An antibody Fv against bacterial riboflavin synthase

The surface of riboflavin synthase covered by this antibody Fv is a patchwork of short strands, helical turns and a connecting loop. Acidic and basic side chains lie among small hydrophobic residues and exposed backbone, so the site offers a binder charge pairing, hydrogen bonding and nonpolar contact within a small area. The structures here are all predicted, and every statement about binding rests on a computed assessment of their interfaces, not on measurement.

Target sequence: MQGHVDGVGEVVRVEREGDHVLLDVRLPRVVRDVTVLHGSIAMGGVSLTVNAMPEPDVAQVALIPYTWEVTNLRDLTPGDGVNLEGDMLGKFVVEYLERTGRGGPRPGE

Starting Fv: VH: QVQLVESGPGRVKPSQTLSLTCTVSGDSISSENYKWNWIRQPAGKELEWIGRIKSDGRTLYNPSLKSRVTISVDRSKNEFSLTLNSVTAADTAVYFCGREKIGIGIDYWGQGTLVTVSS VL: AIQMTQSPSTLSASVGDRVTITCRASQDVIYKLAWYQQKPGKAPKLLIYDIKKLQSGVPTRFSGSGSGTEFTLTISSLQPDDFASYYCQQLLNSYTFGRGTKVEIK

Predicted starting complex, target first:
Amino acid sequence: MQGHVDGVGEVVRVEREGDHVLLDVRLPRVVRDVTVLHGSIAMGGVSLTVNAMPEPDVAQVALIPYTWEVTNLRDLTPGDGVNLEGDMLGKFVVEYLERTGRGGPRPGE
Amino acid sequence: QVQLVESGPGRVKPSQTLSLTCTVSGDSISSENYKWNWIRQPAGKELEWIGRIKSDGRTLYNPSLKSRVTISVDRSKNEFSLTLNSVTAADTAVYFCGREKIGIGIDYWGQGTLVTVSS
Amino acid sequence: AIQMTQSPSTLSASVGDRVTITCRASQDVIYKLAWYQQKPGKAPKLLIYDIKKLQSGVPTRFSGSGSGTEFTLTISSLQPDDFASYYCQQLLNSYTFGRGTKVEIK
């Protein structure tokens, strides 16, 4: 696998909660299918933990102020696109299930 | 030198569509470093942000205007445009286009164009 | 949408005065706060971004401060060129302007 970006998400919300900045991103299907609560997702090249899934196709990450301030994530506002890479473990599992015929059909493939 | 110039009709009849174009010179509308904004100001009143667009076509609109507003970009002409449907007298204002430098704000503004909505 | 409450609406001052204008947001704007100056018949001019960073070419008598939801523009010693209207803007979500503060000669 030579991919660097699995898809482009859309920023839907940026909000401060306590000492963290919450960033909610709507996921394209290929990323959504491998994204789980408390799993990993890369946004704009930054590897992050999924803090919540406010909607089935929306992942929220929680950024400490330092991360927000020193990465290009600070420039994101609602409506902006952001490069996404899905969870590597999730990609492995989906690939394994598809090879063995256990994964079931995925819409839009 | 960057310059933004608004153009379009100065008068629009109620219930019709207001259309404006911002011509950008001295800079590329395709740059990933900028967002392209429309702002308006009724006489003697506050600034009201209408919306903005990036070169990839992604938009964000003022929720109070969202149902009536379309912003588009024409890369070949180095222009971006505003369409506001179903106008009323409340839409009479000076309309500005603006270049937003990402991470900063609207650092270049057009001179503004007055649009009057009247019969 | 994030509401911006700006005060005062009008301020009378003399040359040399220290002028303070306040802007309050209905929620944390996470550094995405700018200040603009507008003179009659002209487009606004960017003064301050990221709460306190001075735009190139803006005199150092202008400064910004604040955090979270409350922000201040200060003119340390008012000059004749500074009689104008001033607007705050949040750029986090739906880019809301304050209603403006007109600084007038006393």

Numbering is sequential along each chain and follows no antibody convention. Binder residues are marked VH or VL, and unmarked residues belong to the target. In the starting model, VH K35 and VH R52 converge on T77 and D80, while VH I102 in CDR-H3 rests against D75. The light chain covers V14, R16, V21 and W68, and forms salt bridges from VL D28 to R16, VL K32 to D75 and VL D50 to R74. Each variant is built on, and compared with, the best design so far, called the reference, which is initially the starting Fv.

The first variant combines VH R52P with VL D28E/L92V. In CDR-H2, VH R52 hydrogen-bonds to T77 and the backbone of P78 and forms a salt bridge with D80. VL D28 in CDR-L1 pairs with R16, and VL L92 in CDR-L3 lies against V14. By the model, this variant is far less likely to bind, and the reference is kept. No reliable pose emerges, so new contacts cannot be read. Proline can replace none of the arginine's polar interactions, a plausible cause, although the other changes may contribute.

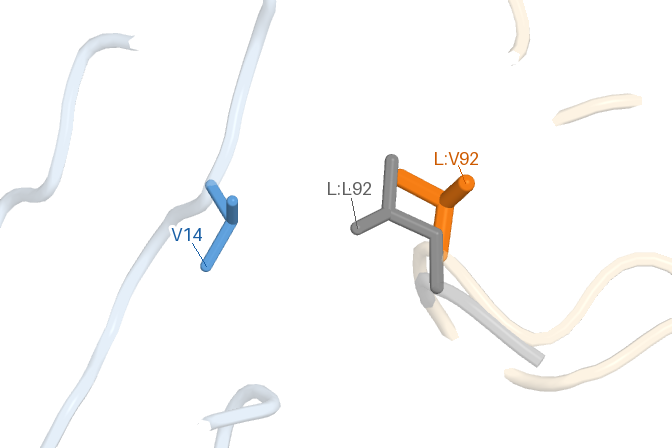
VL L92V beside V14, with the variant laid onto the reference pose; in the close-ups the old side chain is gray, the new one orange and the target's residues blue. In every panel, a dashed line is a polar contact in that particular model; the text goes by what most predictions agree on, which may be fewer bonds.

Next, VH R58I is joined by VL I30L/N93D. VH R58 in CDR-H2 forms a salt bridge with E10 and lies over D80 and G81. VL I30 in CDR-L1 contacts V14, E15, R16, V21 and W68, and VL N93 in CDR-L3 meets P78. The combination ranks worse and is set aside. Its placement on the target is uncertain. Isoleucine gives up the charge pairing with E10 and may offer little in exchange, but this comparison cannot separate the three changes.

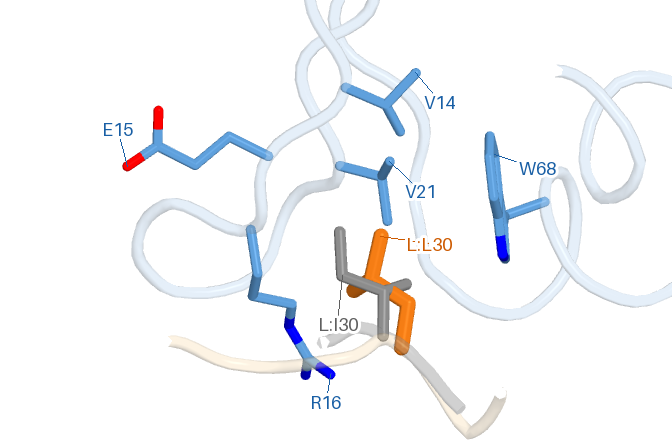
VL I30L with V14, E15, R16, V21 and W68.

VL Y31F/L91Y/L92I alters two light-chain loops. VL Y31 in CDR-L1 rests on W68, while in CDR-L3 VL L91 only grazes T77 and VL L92 contacts V14. These changes are computed to be strongly unfavorable and are dropped. The prediction settles on no definite complex. Although two of the substitutions look conservative, isoleucine branches closer to the backbone than leucine and phenylalanine lacks tyrosine's hydroxyl. Either difference could matter, as could the added bulk at VL 91.

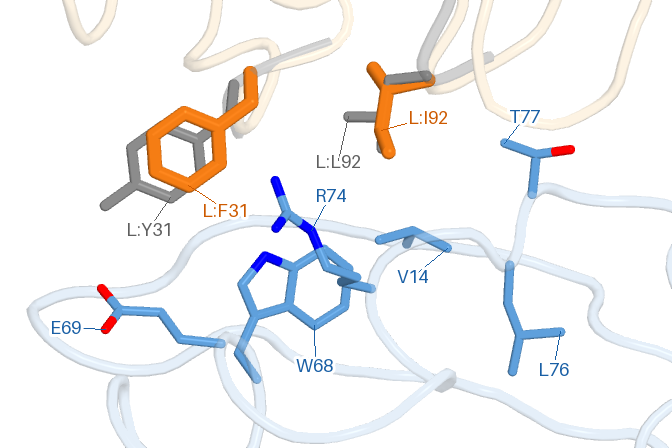
VL Y31F/L92I with V14, W68, E69, R74, L76 and T77.

VH R52N is a single change to the arginine that engages T77, P78 and D80. It ranks far worse than the reference, which stays in place. There is no dependable pose to inspect, but here the loss belongs to one position. Asparagine can donate hydrogen bonds, yet it is short and neutral, which suggests that the target loop needs arginine's reach, its positive charge or both.

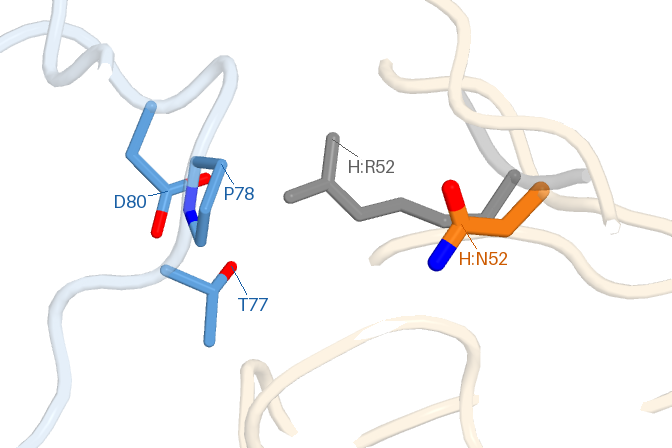
VH R52N with T77, P78 and D80.

Another single change, VL L92W, replaces the leucine that contacts V14. The model finds binding much less likely, so the leucine is retained. The Fv can no longer be placed with confidence. Tryptophan is also hydrophobic, but its rigid double ring is probably too large for the space beside V14.

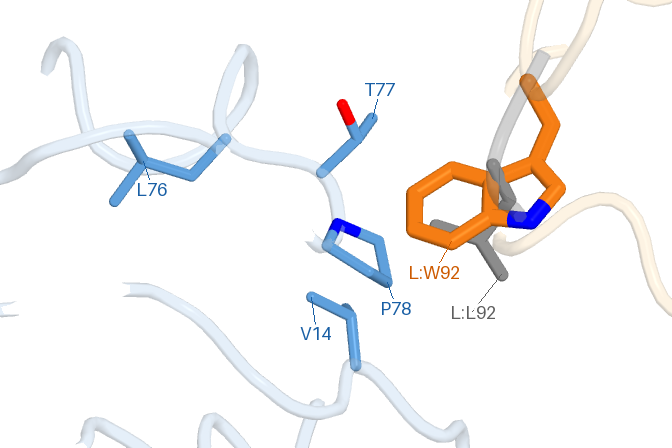
VL L92W with V14, L76, T77 and P78.

VH R58Q is then paired with VL K32Y. The VH arginine bridges to E10 and covers D80 and G81, while the VL lysine, in CDR-L1, hydrogen-bonds to the backbone of R74 and pairs with D75. The pair is computed to be unfavorable and is not adopted. No trustworthy arrangement is predicted. Both changes remove a positive charge that faces an acidic residue, which may explain the result, though neither is tested alone.

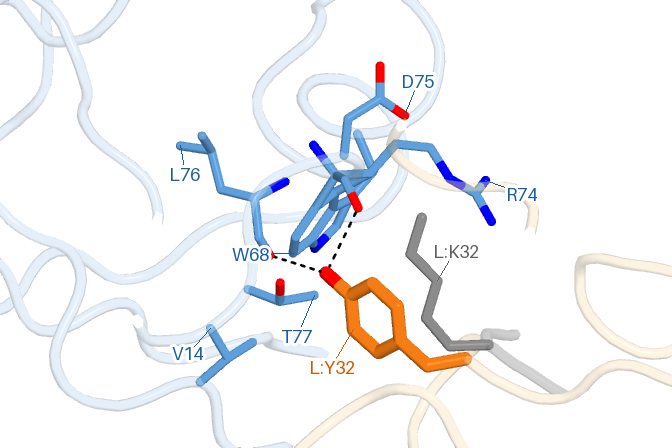
VL K32Y with V14, W68, R74, D75, L76 and T77.

The combination VH R58F with VL I30L/N93D returns to the arginine over E10, D80 and G81, the isoleucine among V14, E15, R16, V21 and W68, and the asparagine beside P78. This variant ranks better and becomes the reference, with all three changes carried forward. VH F58 spreads across V8, E10, G79, D80 and G81. VL L30 keeps contact with R16, V21 and W68, and VL D93 still meets P78.

The earlier variant containing VH R58I has the same light-chain changes, so the difference between the two is due to phenylalanine in place of isoleucine. Glycines leave the target backbone exposed, and a flat ring can probably cover it in a way that branched isoleucine or polar glutamine cannot. The salt bridge to E10 is thus dispensable in this setting. What the two VL changes contribute remains unknown.

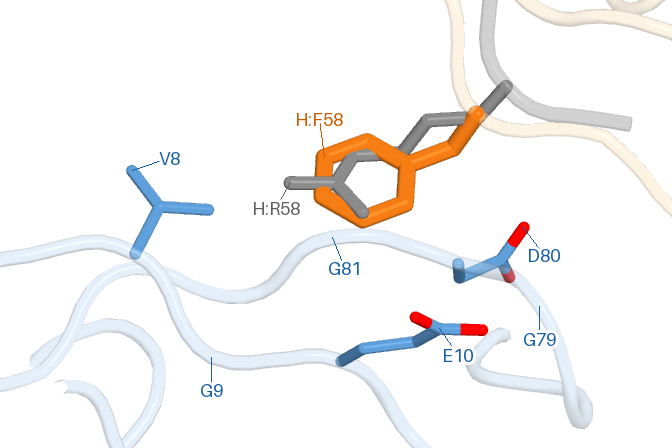
VH R58F with V8, G9, E10, G79, D80 and G81.

On this background, VL L92G/D93L changes the adjacent CDR-L3 residues that contact V14 and P78. Binding becomes far less likely by the model, and both changes are discarded. The resulting pose is too uncertain to interpret. Glycine removes the side chain that meets V14 and may loosen the loop, although leucine at VL 93 could also be responsible.

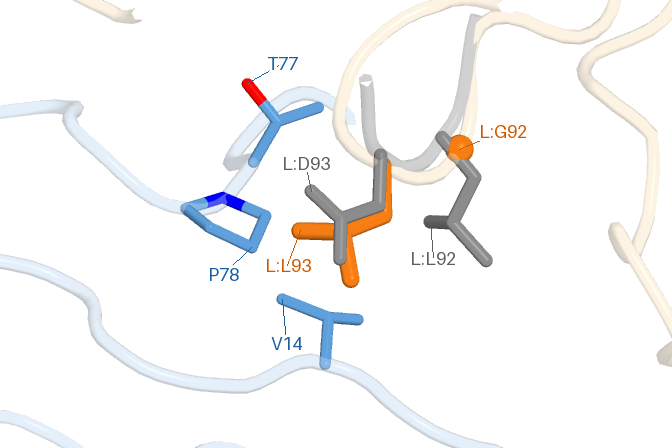
VL L92G/D93L laid onto the reference pose, with V14, T77 and P78.

VL K32I/D93V replaces the lysine, which in the current reference hydrogen-bonds to the backbone of R74, and the aspartate beside P78. A much worse ranking follows, leaving the reference unchanged. No convincing complex is obtained. An isoleucine side chain cannot supply that hydrogen bond, and valine makes VL 93 nonpolar, as leucine does in the preceding variant. Either could account for the loss.

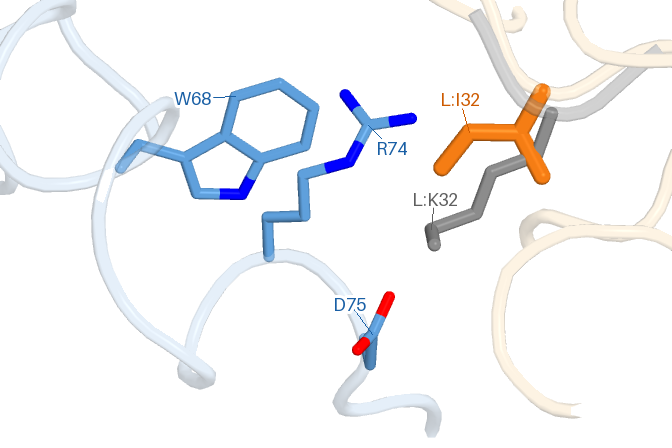
VL K32I laid onto the reference pose, with W68, R74 and D75.

VH R52F with VL L91Y/L92A alters the arginine bonded to T77, P78 and D80, the leucine at the fringe of T77 and the leucine against V14. The computed effect is very unfavorable, and nothing is carried forward. Again the binding geometry is unresolved. Phenylalanine offers D80 no charge partner and alanine may fall short of V14, but the blame cannot be apportioned among the three changes.

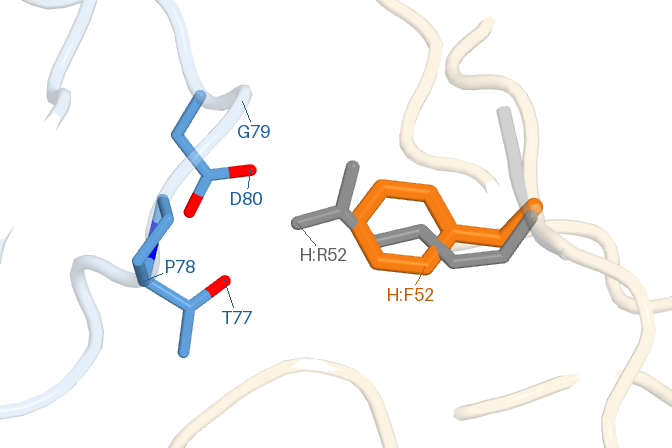
VH R52F laid onto the reference pose, with T77, P78, G79 and D80.

VH T59D changes a CDR-H2 threonine that makes only glancing contact with G79. The variant ranks about the same, and the reference is retained. The aspartate is just as marginal to G79, so this position probably lies too far from the target for the added charge to matter.

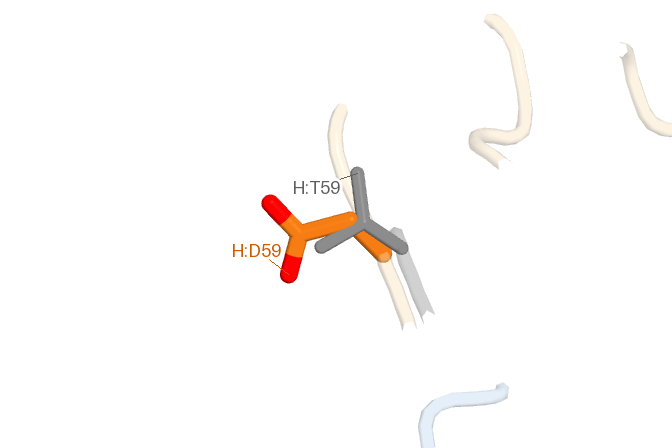
VH T59D, with no target residue close enough to be drawn.

VH K35R/R52E/G103D involves all three heavy-chain CDRs. VH K35 in CDR-H1 hydrogen-bonds to T77 and pairs with D80, VH R52 engages the same residues and P78, and VH G103 in CDR-H3 just brushes D75. The model rates this variant much less likely to bind, and it goes no further. It yields no credible pose. The changes would put new carboxylates near D80 and D75, so repulsion is a reasonable inference. Whether arginine alone could serve at VH 35 is left open.

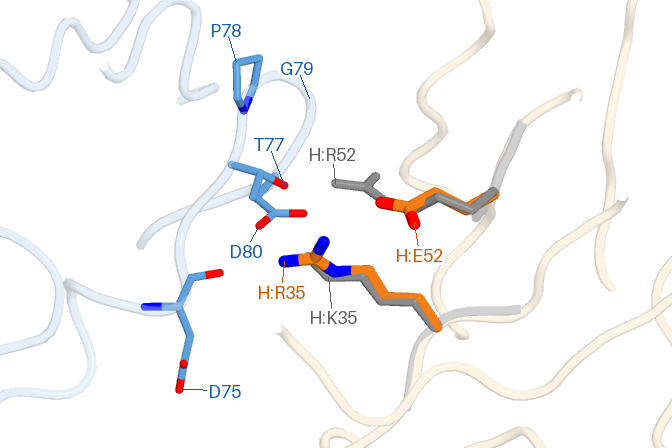
VH K35R/R52E laid onto the reference pose, with D75, T77, P78, G79 and D80.

VL Y31W concerns a tyrosine that rests on W68 in the starting model but, in the current reference, only skims E69 and R74. The change is computed to be favorable, and the variant becomes the reference. VL W31 lies against V21, W68 and R74, while the neighboring VL L30 loses its contact with W68. The larger ring appears to fill a loosely occupied part of the interface, where it can meet both nonpolar residues and the long side chain of R74.

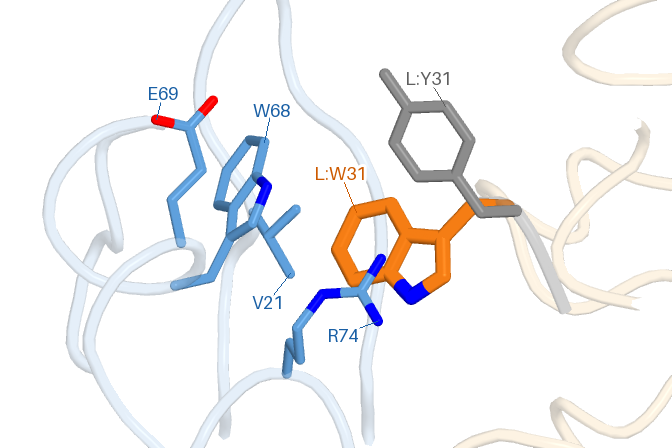
VL Y31W with V21, W68, E69 and R74.

VH T59D/L60N changes two CDR-H2 residues at the rim, the threonine scarcely reaching G79 and the leucine scarcely reaching P78. The pair is more likely to bind, by the model, and both changes enter the reference. VH D59 remains peripheral, whereas VH N60 gains a hydrogen bond to the backbone of P78. Since VH T59D alone makes no appreciable difference on the previous reference, the asparagine is the probable source of the gain. Its amide can donate to a backbone carbonyl, which a leucine side chain cannot do.

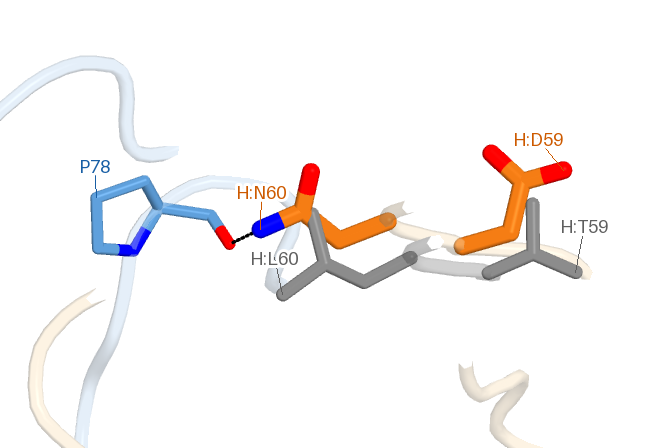
VH T59D/L60N with P78.

VL L91Q replaces the CDR-L3 leucine that lies at the edge of T77. The ranking is essentially unchanged, so the reference keeps its leucine. Glutamine also makes little contact with T77, suggesting that the position accepts polar and nonpolar side chains of similar size. This need not extend to tyrosine, which appears here only in combinations that rank far worse.

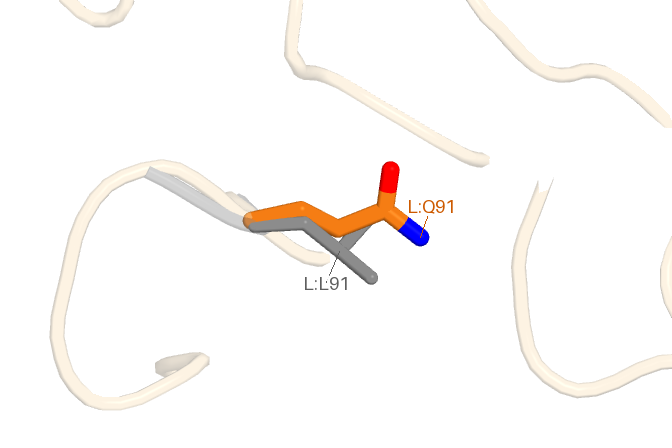
VL L91Q, with no target residue close enough to be drawn.

The best design overall carries VH R58F/T59D/L60N and VL I30L/Y31W/N93D. It ranks far better than the starting Fv, although its interface is predicted with only moderate confidence.

Final Fv: VH: QVQLVESGPGRVKPSQTLSLTCTVSGDSISSENYKWNWIRQPAGKELEWIGRIKSDGFDNYNPSLKSRVTISVDRSKNEFSLTLNSVTAADTAVYFCGREKIGIGIDYWGQGTLVTVSS VL: AIQMTQSPSTLSASVGDRVTITCRASQDVLWKLAWYQQKPGKAPKLLIYDIKKLQSGVPTRFSGSGSGTEFTLTISSLQPDDFASYYCQQLLDSYTFGRGTKVEIK

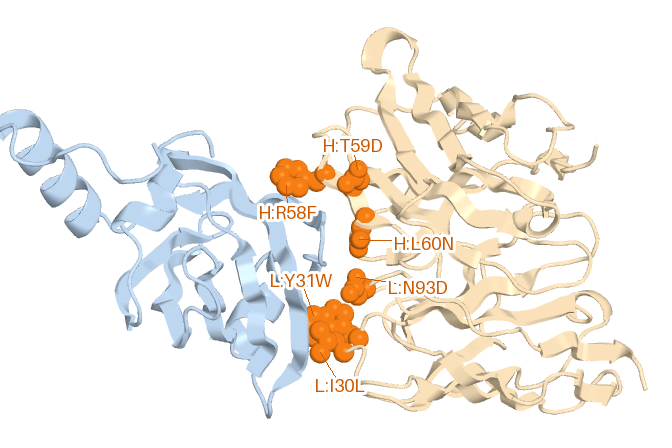
The whole final complex, with the target in pale blue, the binder in pale orange and the side chains that differ from the start as orange spheres.

For this target, the predictions favor long, basic side chains directed at the stretch from T77 to D80, supplied by VH R52 and VH K35, with the evidence clearest for the arginine. They favor a flat aromatic ring at VH 58 over V8, E10 and G79 to G81, tryptophan at VL 31 against V21, W68 and R74, and probably a small hydrogen-bond donor such as asparagine at VH 60 for the backbone of P78. Leucine remains the preferred partner for V14 at VL 92, since every variant with a smaller, larger or differently branched residue there ranks far worse, though only tryptophan is tested alone.

The best model also retains VL K32 at the backbone of R74, the salt bridges from VL D28 to R16 and VL D50 to R74, and the contacts of VL L30 with R16 and V21, VL D93 with P78 and VH I102 with D75, none of whose contributions is isolated. VH 59 and VL 91 tolerate aspartate and glutamine, respectively. The predictions argue against shortening or neutralizing VH R52 and against crowding V14. More tentatively, they discourage acidic residues facing D75 and D80, loss of the lysine at VL 32, and nonpolar residues at VL 93.